# Shaping an antibody against a heavy-metal-associated domain

How can an antibody hold a site where glycines offer no side chains and arginines and lysines offer long, flexible, charged ones? This is the problem posed by a heavy-metal-associated domain-containing protein from Acuticoccus. All structures and binding effects here are computed, and none is measured in a laboratory.

Target sequence: MKLSISIPTMRCGGCVNGVTRAVEKVDKDATVRTDLATHEAVVETRASEADILASLEKAGFPAIVR

Starting antibody Fv: VH: QVQLQESGPGLVKPSETLSLTCTVSGGSISDDKYSWGWIRQPPGKGLEWIGSIHYSGSTYYNPSLKSRVTISVDTSKNQFSLKMNSMTAADTAVYYCARHSVGFNDDDGYIRYEYFDYWGQGTLVTVSS VL: QSALTQPPSVSGAPGQRVAISCTGSSAISGKGFVVHWYQQLPRTAPKLLIYGNSNRPSGVPDRFSGSQSGTSASLVITGLQPEDEADYFCQSLLVSENLLVFGTGTKVTVL

Modelled complex:
Amino acid sequence: MKLSISIPTMRCGGCVNGVTRAVEKVDKDATVRTDLATHEAVVETRASEADILASLEKAGFPAIVR
Amino acid sequence: QVQLQESGPGLVKPSETLSLTCTVSGGSISDDKYSWGWIRQPPGKGLEWIGSIHYSGSTYYNPSLKSRVTISVDTSKNQFSLKMNSMTAADTAVYYCARHSVGFNDDDGYIRYEYFDYWGQGTLVTVSS
Amino acid sequence: QSALTQPPSVSGAPGQRVAISCTGSSAISGKGFVVHWYQQLPRTAPKLLIYGNSNRPSGVPDRFSGSQSGTSASLVITGLQPEDEADYFCQSLLVSENLLVFGTGTKVTVL
């Protein structure tokens, strides 16, 4: 699954690491690509959209599917 | 050891633009995991966060100041800068630059938090006619 | 109006214990309330003292400790020293506004 999301609170390099770890907590084999200028990420994962969004929310990175 | 140093004019006329620069040494402004912030303190008063920048150009600002603040980065000089338009007497303060860090609280909660671990010595900016 | 409220001042004699509270408004003290503390000695820049509620950076004496419970956080100084006379500020993140907020500040006086 390829998930395109907006993460308004992801605005620094430490936040990118936090987002990546939150995704990897659900699927260790997931790939995460980010763009800090647009506050967006693309997640490639075998996990469900709901599980990824829940993990991000819990970490303080509420996300909106695009 | 990372060190930060503010530079710029100490006196600004009302309605004019403040321009400050922070020089980072002992570390790289291009270190992906940090952002770089500006905080001010009016004499005898508390601290107010102005805004922060990541070296990629991503910025975020205190909403109360956003309309008149611009923060920029120059990676070739290991510097970041503050511009604040339309200065008034209320903007008289000591201006600090600081390294802006992100952490996460314990494994179960994994709650994001943000703080400033290294500060410059500060520079007083007086707005006076 | 600050979202983080501190007492204006506290005092103690050398060797005593003082505590400084930092109370969050409902907006900032909800789920995920994490507080950091800064010491500002007279005429100097703030210095990080405690981060993540209770973590001490290298070089900060263990007589400084922090905790968080409910809508409040506390900085405790045991064995109060004359050099601890300073202003102390708490700080947190208002997640809904992505806003870094400093507390109102507390002056510690050593008697």
């Amino acid at each position: 699954m390829k998930l395109s999301i907006s993460i308004p609170t992801m605005r620094c390099g430490g936040c990118v690491n936090g987002v990546t770890r939150a995704v990897e907590k659900v699927d260790k084999d997931a790939t995460v690509r980010t763009d800090l200028a647009t506050h967006e990420a693309v997640v490639e994962t075998r996990a469900s959209e709901a599980d990824i969004l829940a993990s991000l929310e819990k970490a303080g990175f509420p996300a909106i599917v695009r | 050891q990372v060190q930060l140093q503010e530079s710029g004019p100490g006196l600004v006329k009302p309605s004019e633009t403040l321009s400050l620069t922070c020089t980072v040494s002992g570390g790289s402004i291009s270190d992906d995991k940090y952002s770089w912030g500006w905080i001010r303190q009016p004499p005898g008063k508390g601290l107010e966060w102005i805004g922060s920048i990541h070296y990629s150009g991503s910025t975020y600002y205190n909403p109360s100041l956003k309309s008149r603040v611009t923060i920029s980065v120059d990676t070739s000089k290991n510097q970041f800068s503050l511009k604040m338009n339309s200065m008034t007497a209320a903007d008289t303060a000591v201006y600090y630059c600081a390294r802006h860090s992100v952490g996460f609280n314990d494994d179960d909660g994994y709650i994001r938090y943000e703080y400033f671990d290294y500060w410059g010595q500060g520079t007083l900016v007086t707005v006076s006619s | 109006q600050s979202a983080l409220t501190q007492p204006p001042s506290v005092s103690g004699a050398p060797g005593q214990r003082v505590a400084i509270s930092c109370t969050g408004s409902s907006a900032i003290s909800g789920k995920g309330f994490v507080v950091h503390w800064y010491q500002q000695l007279p005429r100097t820049a703030p210095k990080l003292l405690i981060y993540g509620n209770s973590n001490r950076p290298s070089g900060v004496p263990d007589r400084f400790s922090g905790s968080q419970s409910g809508t409040s956080a506390s900085l405790v100084i045991t064995g109060l020293q004359p050099e601890d006379e300073a202003d102390y500020f708490c700080q947190s993140l208002l997640v809904s506004e992505n806003l870094l907020v400093f507390g109102t500040g507390t002056k510690v006086t050593v008697l």

Numbering runs sequentially along each chain, without an antibody numbering scheme. Each round makes replacements in the template, the best design so far, and is compared with it.

## Round 1: heavy-chain S56->W + D107->Q

Heavy-chain S56 in CDR-H2 grazes target L36, and heavy-chain D107 in CDR-H3 has no lasting contact. What do these replacements do to the predicted strength of the complex?

They weaken it, and the template stands. The variant cannot be placed reliably, so contacts offer no explanation.

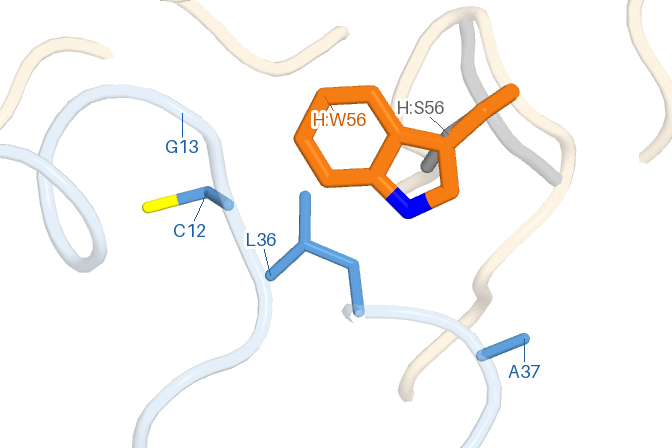
Heavy-chain S56->W overlaid on the template's pose near target L36 and A37, with the old side chain gray, the new orange and the target blue. Only one of the repeated predictions is pictured each time, with dashes for its possible hydrogen bonds; the text goes by what most predictions agree on, which may be fewer bonds.

## Round 2: heavy-chain G109->D + R112->K

In CDR-H3, heavy-chain G109 brushes target K58, while heavy-chain R112 hydrogen-bonds to the target's G60 backbone and rests on its F61. Is modelled binding tightened or loosened?

Tightened, by the look of it, and both replacements are kept. Heavy-chain D109 forms a salt bridge with target K58, a plausible contributor. Heavy-chain K112 retains target F61 and bonds backbone to backbone with target A59, although it lies near the like charge of target R11.

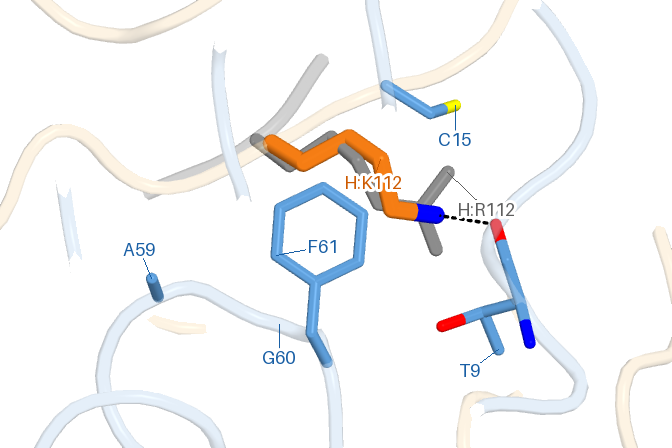
Heavy-chain R112->K with target A59, G60 and F61.

## Round 3: heavy-chain K33->W + Y60->F

Heavy-chain K33 in CDR-H1 skims target C12 and G14. Heavy-chain Y60 in CDR-H2 lies against target R11 and H39, hydrogen-bonding to the former's backbone. Is the variant expected to bind better?

Yes, better, and it becomes the template. Heavy-chain W33 covers target G13 and G14, whose exposed backbone probably suits a broad, flat ring. Heavy-chain F60 keeps the packing without the hydrogen bond. Their separate contributions are unknown.

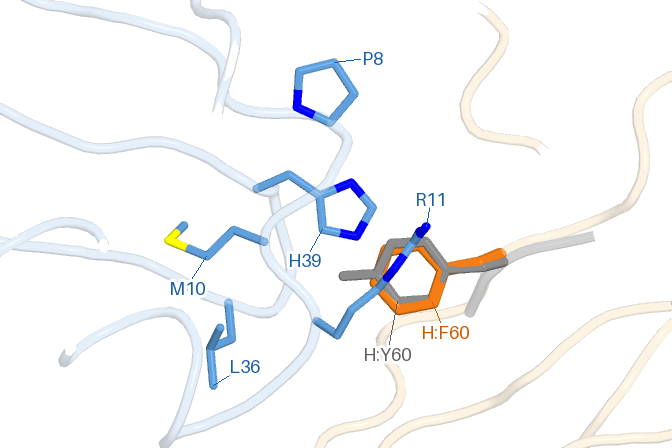
Heavy-chain Y60->F with target M10, R11 and H39.

## Round 4: heavy-chain W33->H + light-chain N98->Q

Heavy-chain W33 covers the target's glycine pair, and light-chain N98 in CDR-L3 hydrogen-bonds to the target's R11 and P8 backbone. Which direction does predicted affinity move?

Steeply downward, so neither is kept. Heavy-chain H33 only grazes target C12 and G14, suggesting too small a ring. Light-chain Q98 keeps the bond to target R11 and meets target T9, but loses the backbone bond.

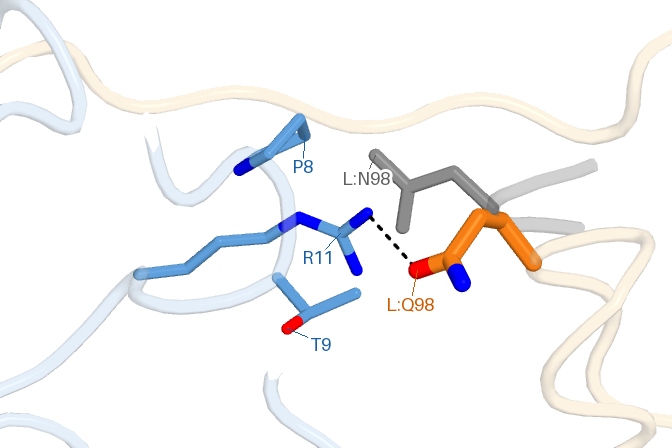
Light-chain N98->Q with target P8, T9 and R11.

## Round 5: heavy-chain F104->I + K112->I

Heavy-chain F104 in CDR-H3 sits against target G14, G18 and F61. Heavy-chain K112 also meets target F61 and bonds to the target's T9 and A59 backbones. Is this variant predicted to strengthen or weaken binding?

To weaken it greatly, and the template stays. No dependable pose emerges. A branched isoleucine may fit the glycine-rich helix less well than a flat ring, but either replacement could be responsible.

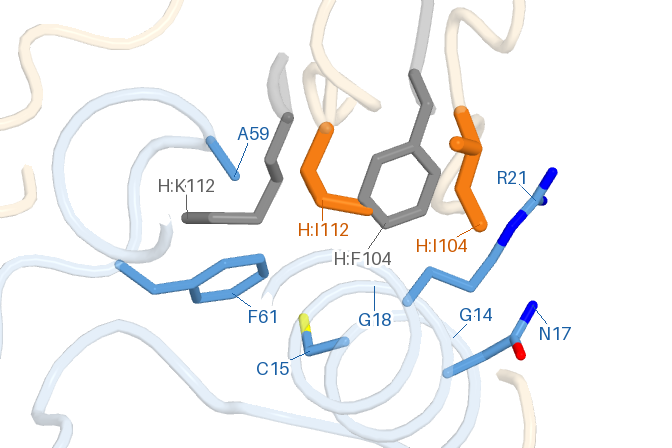
Heavy-chain F104->I + K112->I with target G14, G18, A59 and F61.

## Round 6: heavy-chain D32->T + F60->V + F104->W + light-chain V95->I

Heavy-chain D32 in CDR-H1 shares a backbone hydrogen bond with target G13, and light-chain V95 in CDR-L3 touches target P62. Heavy-chain F60 meets target R11 and H39, and heavy-chain F104 meets target G14, G18 and F61. What happens to the computed strength of the complex?

It falls sharply, and all four are dropped. With the binding geometry uncertain, the loss cannot be traced to any one.

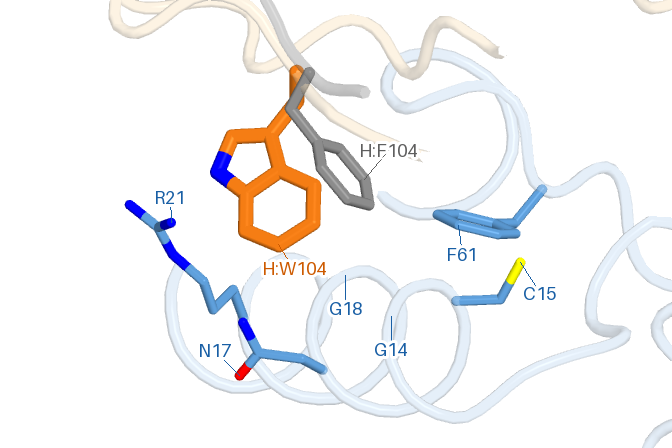
Heavy-chain F104->W with target G14, G18 and F61.

## Round 7: light-chain G32->H

Light-chain G32 in CDR-L1 makes no consistent contact. With histidine here, is predicted binding tightened or loosened?

Seemingly neither, so the template keeps glycine. The histidine leans on target K58, but an added contact need not add strength.

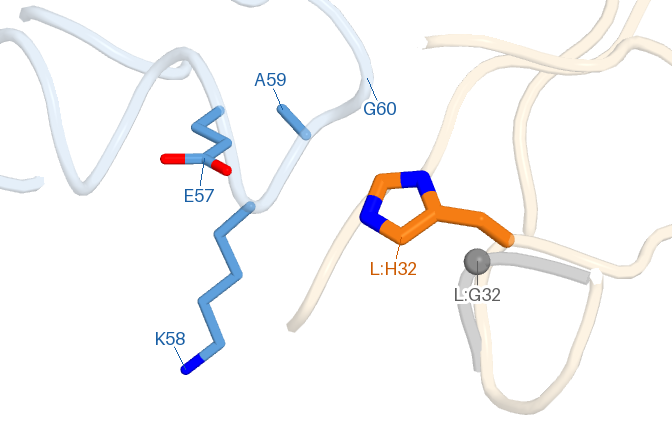
Light-chain G32->H with target E57 and K58.

## Round 8: heavy-chain D32->L + I111->V + light-chain G32->H + V95->I

Heavy-chain D32 bonds to the target's G13 backbone, and heavy-chain I111 in CDR-H3 brushes target K58 and A59. Light-chain G32 has no steady partner, while light-chain V95 touches target P62. Does the modelled antibody bind better?

Yes, and all four enter the template. Heavy-chain L32 keeps the backbone bond and adds packing against target G13, while heavy-chain V111 remains marginal. Light-chain H32 hydrogen-bonds to the target's E57 and K58 backbones, and light-chain I95 spans target G60 and P62. Elsewhere, heavy-chain F60 reaches target M10. Together the gains apparently outweigh losing the salt bridge from heavy-chain D109 to target K58.

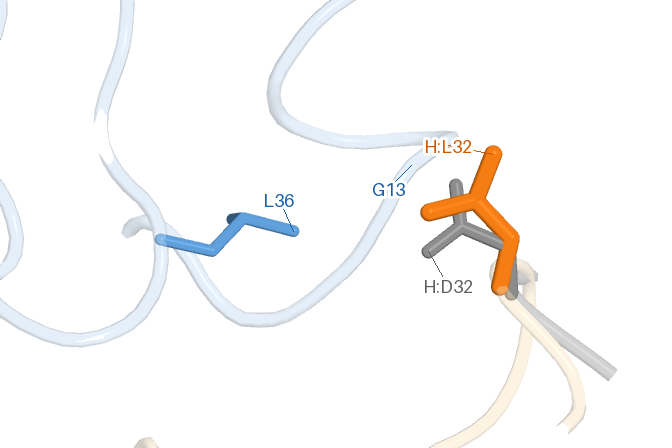
Heavy-chain D32->L with target G13 and L36.

## Round 9: heavy-chain S35->L + S56->T + light-chain I95->L + N98->T

Heavy-chain S35 in CDR-H1 bonds to the target's R11 backbone, and heavy-chain S56 skims target L36 and A37. Light-chain I95 meets target G60 and P62, and light-chain N98 engages target P8, T9 and R11. Which way does computed affinity move?

Downward, leaving the template unchanged. Heavy-chain L35 trades its hydrogen bond for packing against target R11 and C12. Heavy-chain T56 and light-chain L95 lose steady contact, and light-chain T98 scarcely reaches target R11. The lost light-chain contacts are a likely cost.

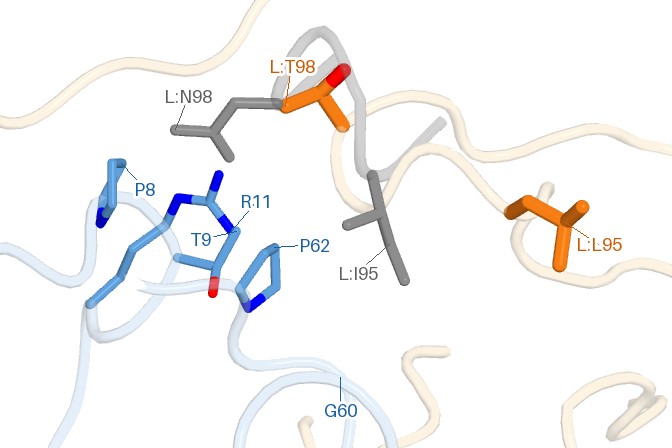
Light-chain I95->L + N98->T with target P8, R11, G60 and P62.

## Round 10: heavy-chain W33->R + light-chain H32->R

Heavy-chain W33 covers target G13, G14 and N17, while light-chain H32 bonds to the target's E57 and K58 backbones. Are two arginines predicted to strengthen or weaken binding?

To weaken it severely, and both are discarded. Heavy-chain R33 makes only glancing contact, and light-chain R32 exchanges the backbone bonds for a salt bridge with target E57. That charge pair seemingly cannot repay the losses.

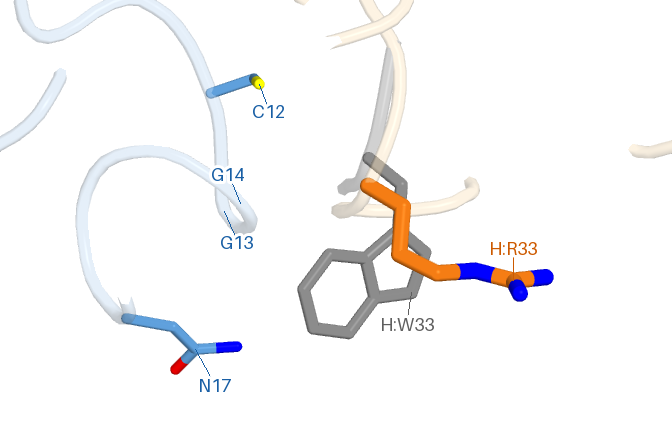
Heavy-chain W33->R with target G13, G14 and N17.

## Round 11: heavy-chain S58->D + light-chain L93->N

Heavy-chain S58 in CDR-H2 hydrogen-bonds to the target's H39 and L36 backbone, and light-chain L93 in CDR-L3 grazes target R11. What does this pair do to the complex's expected strength?

It weakens it greatly, so the template holds. There is no trustworthy pose to inspect, though aspartate's inability to donate a hydrogen bond as serine does may matter.

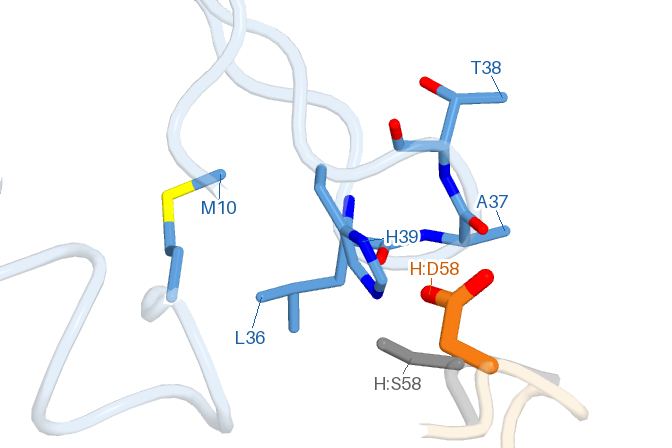
Heavy-chain S58->D overlaid on the template's pose near target L36 and H39.

## Round 12: heavy-chain W33->H + F104->Q

Between them, these two heavy-chain rings cover target G13, G14, N17, G18 and F61. Do the replacements tighten or loosen modelled binding?

They appear to loosen it a great deal, and neither is retained. The pose is unresolved, but smaller, more polar side chains plausibly cover this helix poorly.

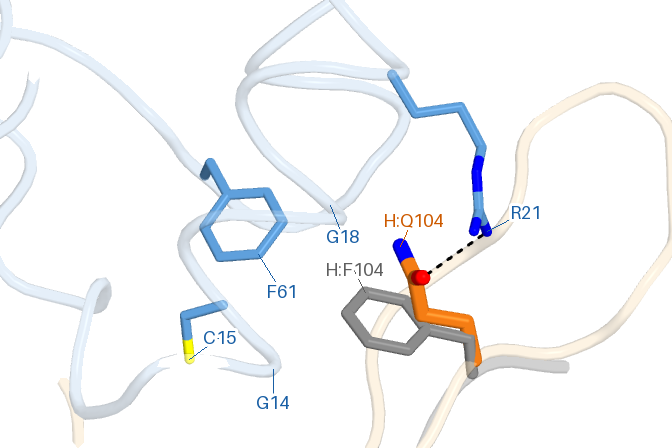
Heavy-chain F104->Q with target G14, G18 and F61.

## Round 13: heavy-chain S35->T

Heavy-chain S35 hydrogen-bonds to the backbone of target R11. Is the antibody predicted to bind better with threonine?

Yes, better, and the template takes it. Heavy-chain T35 rests against target R11 without that bond. Its extra methyl group probably supplies packing worth more than the polar contact.

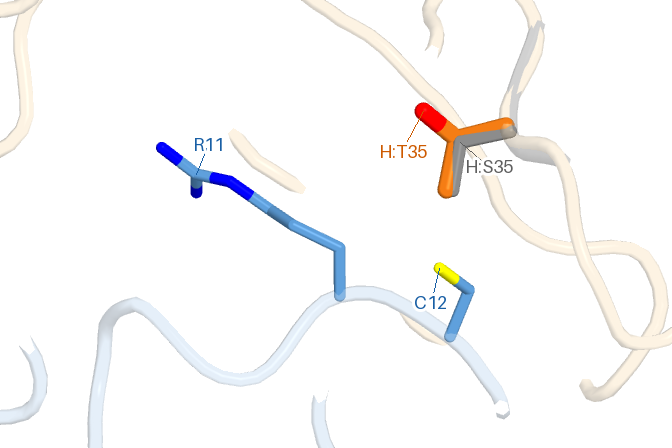
Heavy-chain S35->T with target R11 and C12.

## Round 14: heavy-chain K112->Q

Heavy-chain K112 bonds to the target's T9 and A59 backbones and touches its F61, close to its positive R11. Where does predicted affinity go?

Essentially nowhere, and lysine stays. Glutamine keeps target A59 and F61, removes the like charge and bonds to the backbone of target G60 instead of T9. Positive charge therefore seems dispensable here.

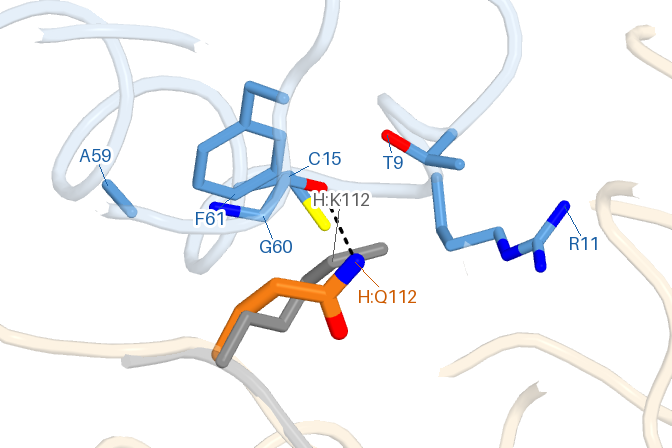
Heavy-chain K112->Q with target T9, R11, A59, G60 and F61.

## Round 15: heavy-chain W33->S + F60->Y

Heavy-chain W33 lies over target G13 and G14, and heavy-chain F60 against target M10, R11 and H39. Is the prediction stronger or weaker binding?

Much weaker, so the template remains. Heavy-chain S33 hardly reaches the glycines, while heavy-chain Y60 gains hydrogen bonds to the target's H39 and M10 backbone. Losing tryptophan is the likelier cause, though it is not isolated.

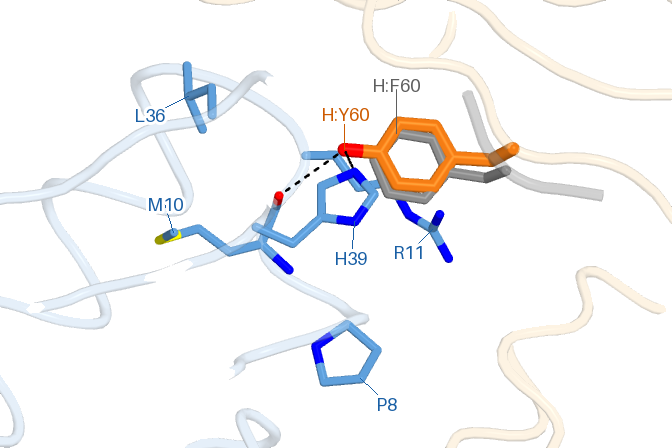
Heavy-chain F60->Y with target M10, R11 and H39.

## Round 16: heavy-chain W33->R + F104->H + K112->D + E114->W

Heavy-chain W33 and F104 cover the target's helical glycines, and heavy-chain K112 engages target T9, A59 and F61. Heavy-chain E114 in CDR-H3 forms a salt bridge with target R11. What do these replacements do to the modelled complex?

They weaken it drastically, and none is kept. No reliable pose shows why, although two packing rings and a charge partner are replaced at once.

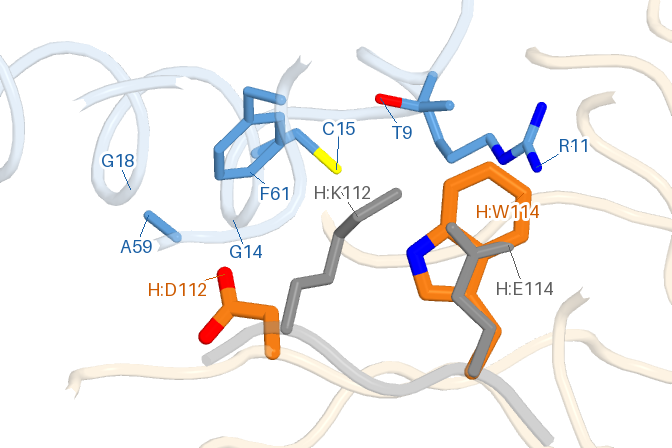
Heavy-chain K112->D + E114->W overlaid on the template's pose near target R11, A59 and F61.

## Round 17: heavy-chain L32->G + W33->S + F60->I + light-chain H32->R

Heavy-chain L32 and W33 cover the target's glycine pair, heavy-chain F60 meets target M10, R11 and H39, and light-chain H32 bonds to the target's K58 backbone. Is computed binding tightened or loosened?

Greatly loosened, by the look of it, and the template is unchanged. Lost nonpolar surface is a reasonable guess, but the variant has no settled placement to support it.

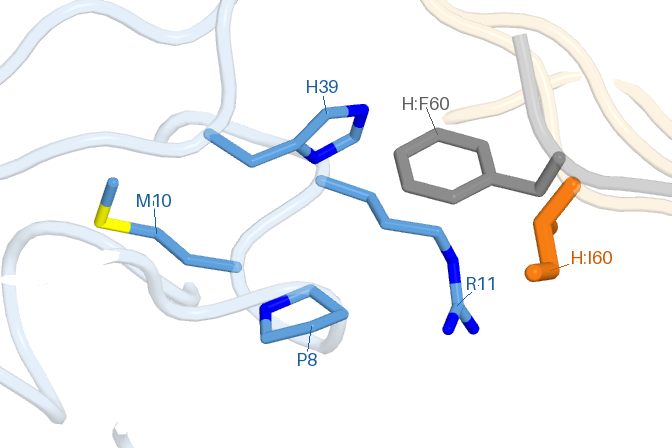
Heavy-chain F60->I with target M10, R11 and H39.

## What this target wants

The best design comes from round 13 and is predicted to bind far better than the start. It carries heavy-chain D32->L + K33->W + S35->T + Y60->F + G109->D + I111->V + R112->K and light-chain G32->H + V95->I.

Final sequence: VH: QVQLQESGPGLVKPSETLSLTCTVSGGSISDLWYTWGWIRQPPGKGLEWIGSIHYSGSTFYNPSLKSRVTISVDTSKNQFSLKMNSMTAADTAVYYCARHSVGFNDDDDYVKYEYFDYWGQGTLVTVSS VL: QSALTQPPSVSGAPGQRVAISCTGSSAISGKHFVVHWYQQLPRTAPKLLIYGNSNRPSGVPDRFSGSQSGTSASLVITGLQPEDEADYFCQSLLISENLLVFGTGTKVTVL

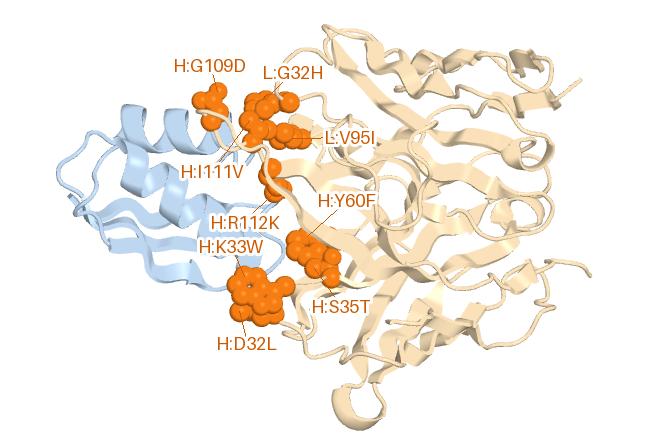
The final complex, with the target pale blue, the antibody pale orange and side chains that differ from the start as orange spheres.

The predictions favor flat aromatic rings over the target's helical glycines, supplied by heavy-chain W33 and F104, with nonpolar heavy-chain L32 alongside. Around target R11, they favor packing from heavy-chain T35 and F60, a negative charge at heavy-chain E114 and hydrogen bonding from light-chain N98. Heavy-chain S58 and light-chain H32 offer polar groups to the target's backbone, and light-chain I95 covers target P62. Heavy-chain position 112 accepts lysine or glutamine.

The predictions argue against replacing heavy-chain W33 or F104: every such variant fares far worse, although each carries other replacements too. With the same caveat, they discourage branched aliphatic residues at heavy-chain 60, aspartate at heavy-chain 58 and replacement of light-chain N98. A new salt bridge or hydrogen bond does not appear to compensate for uncovering the glycines.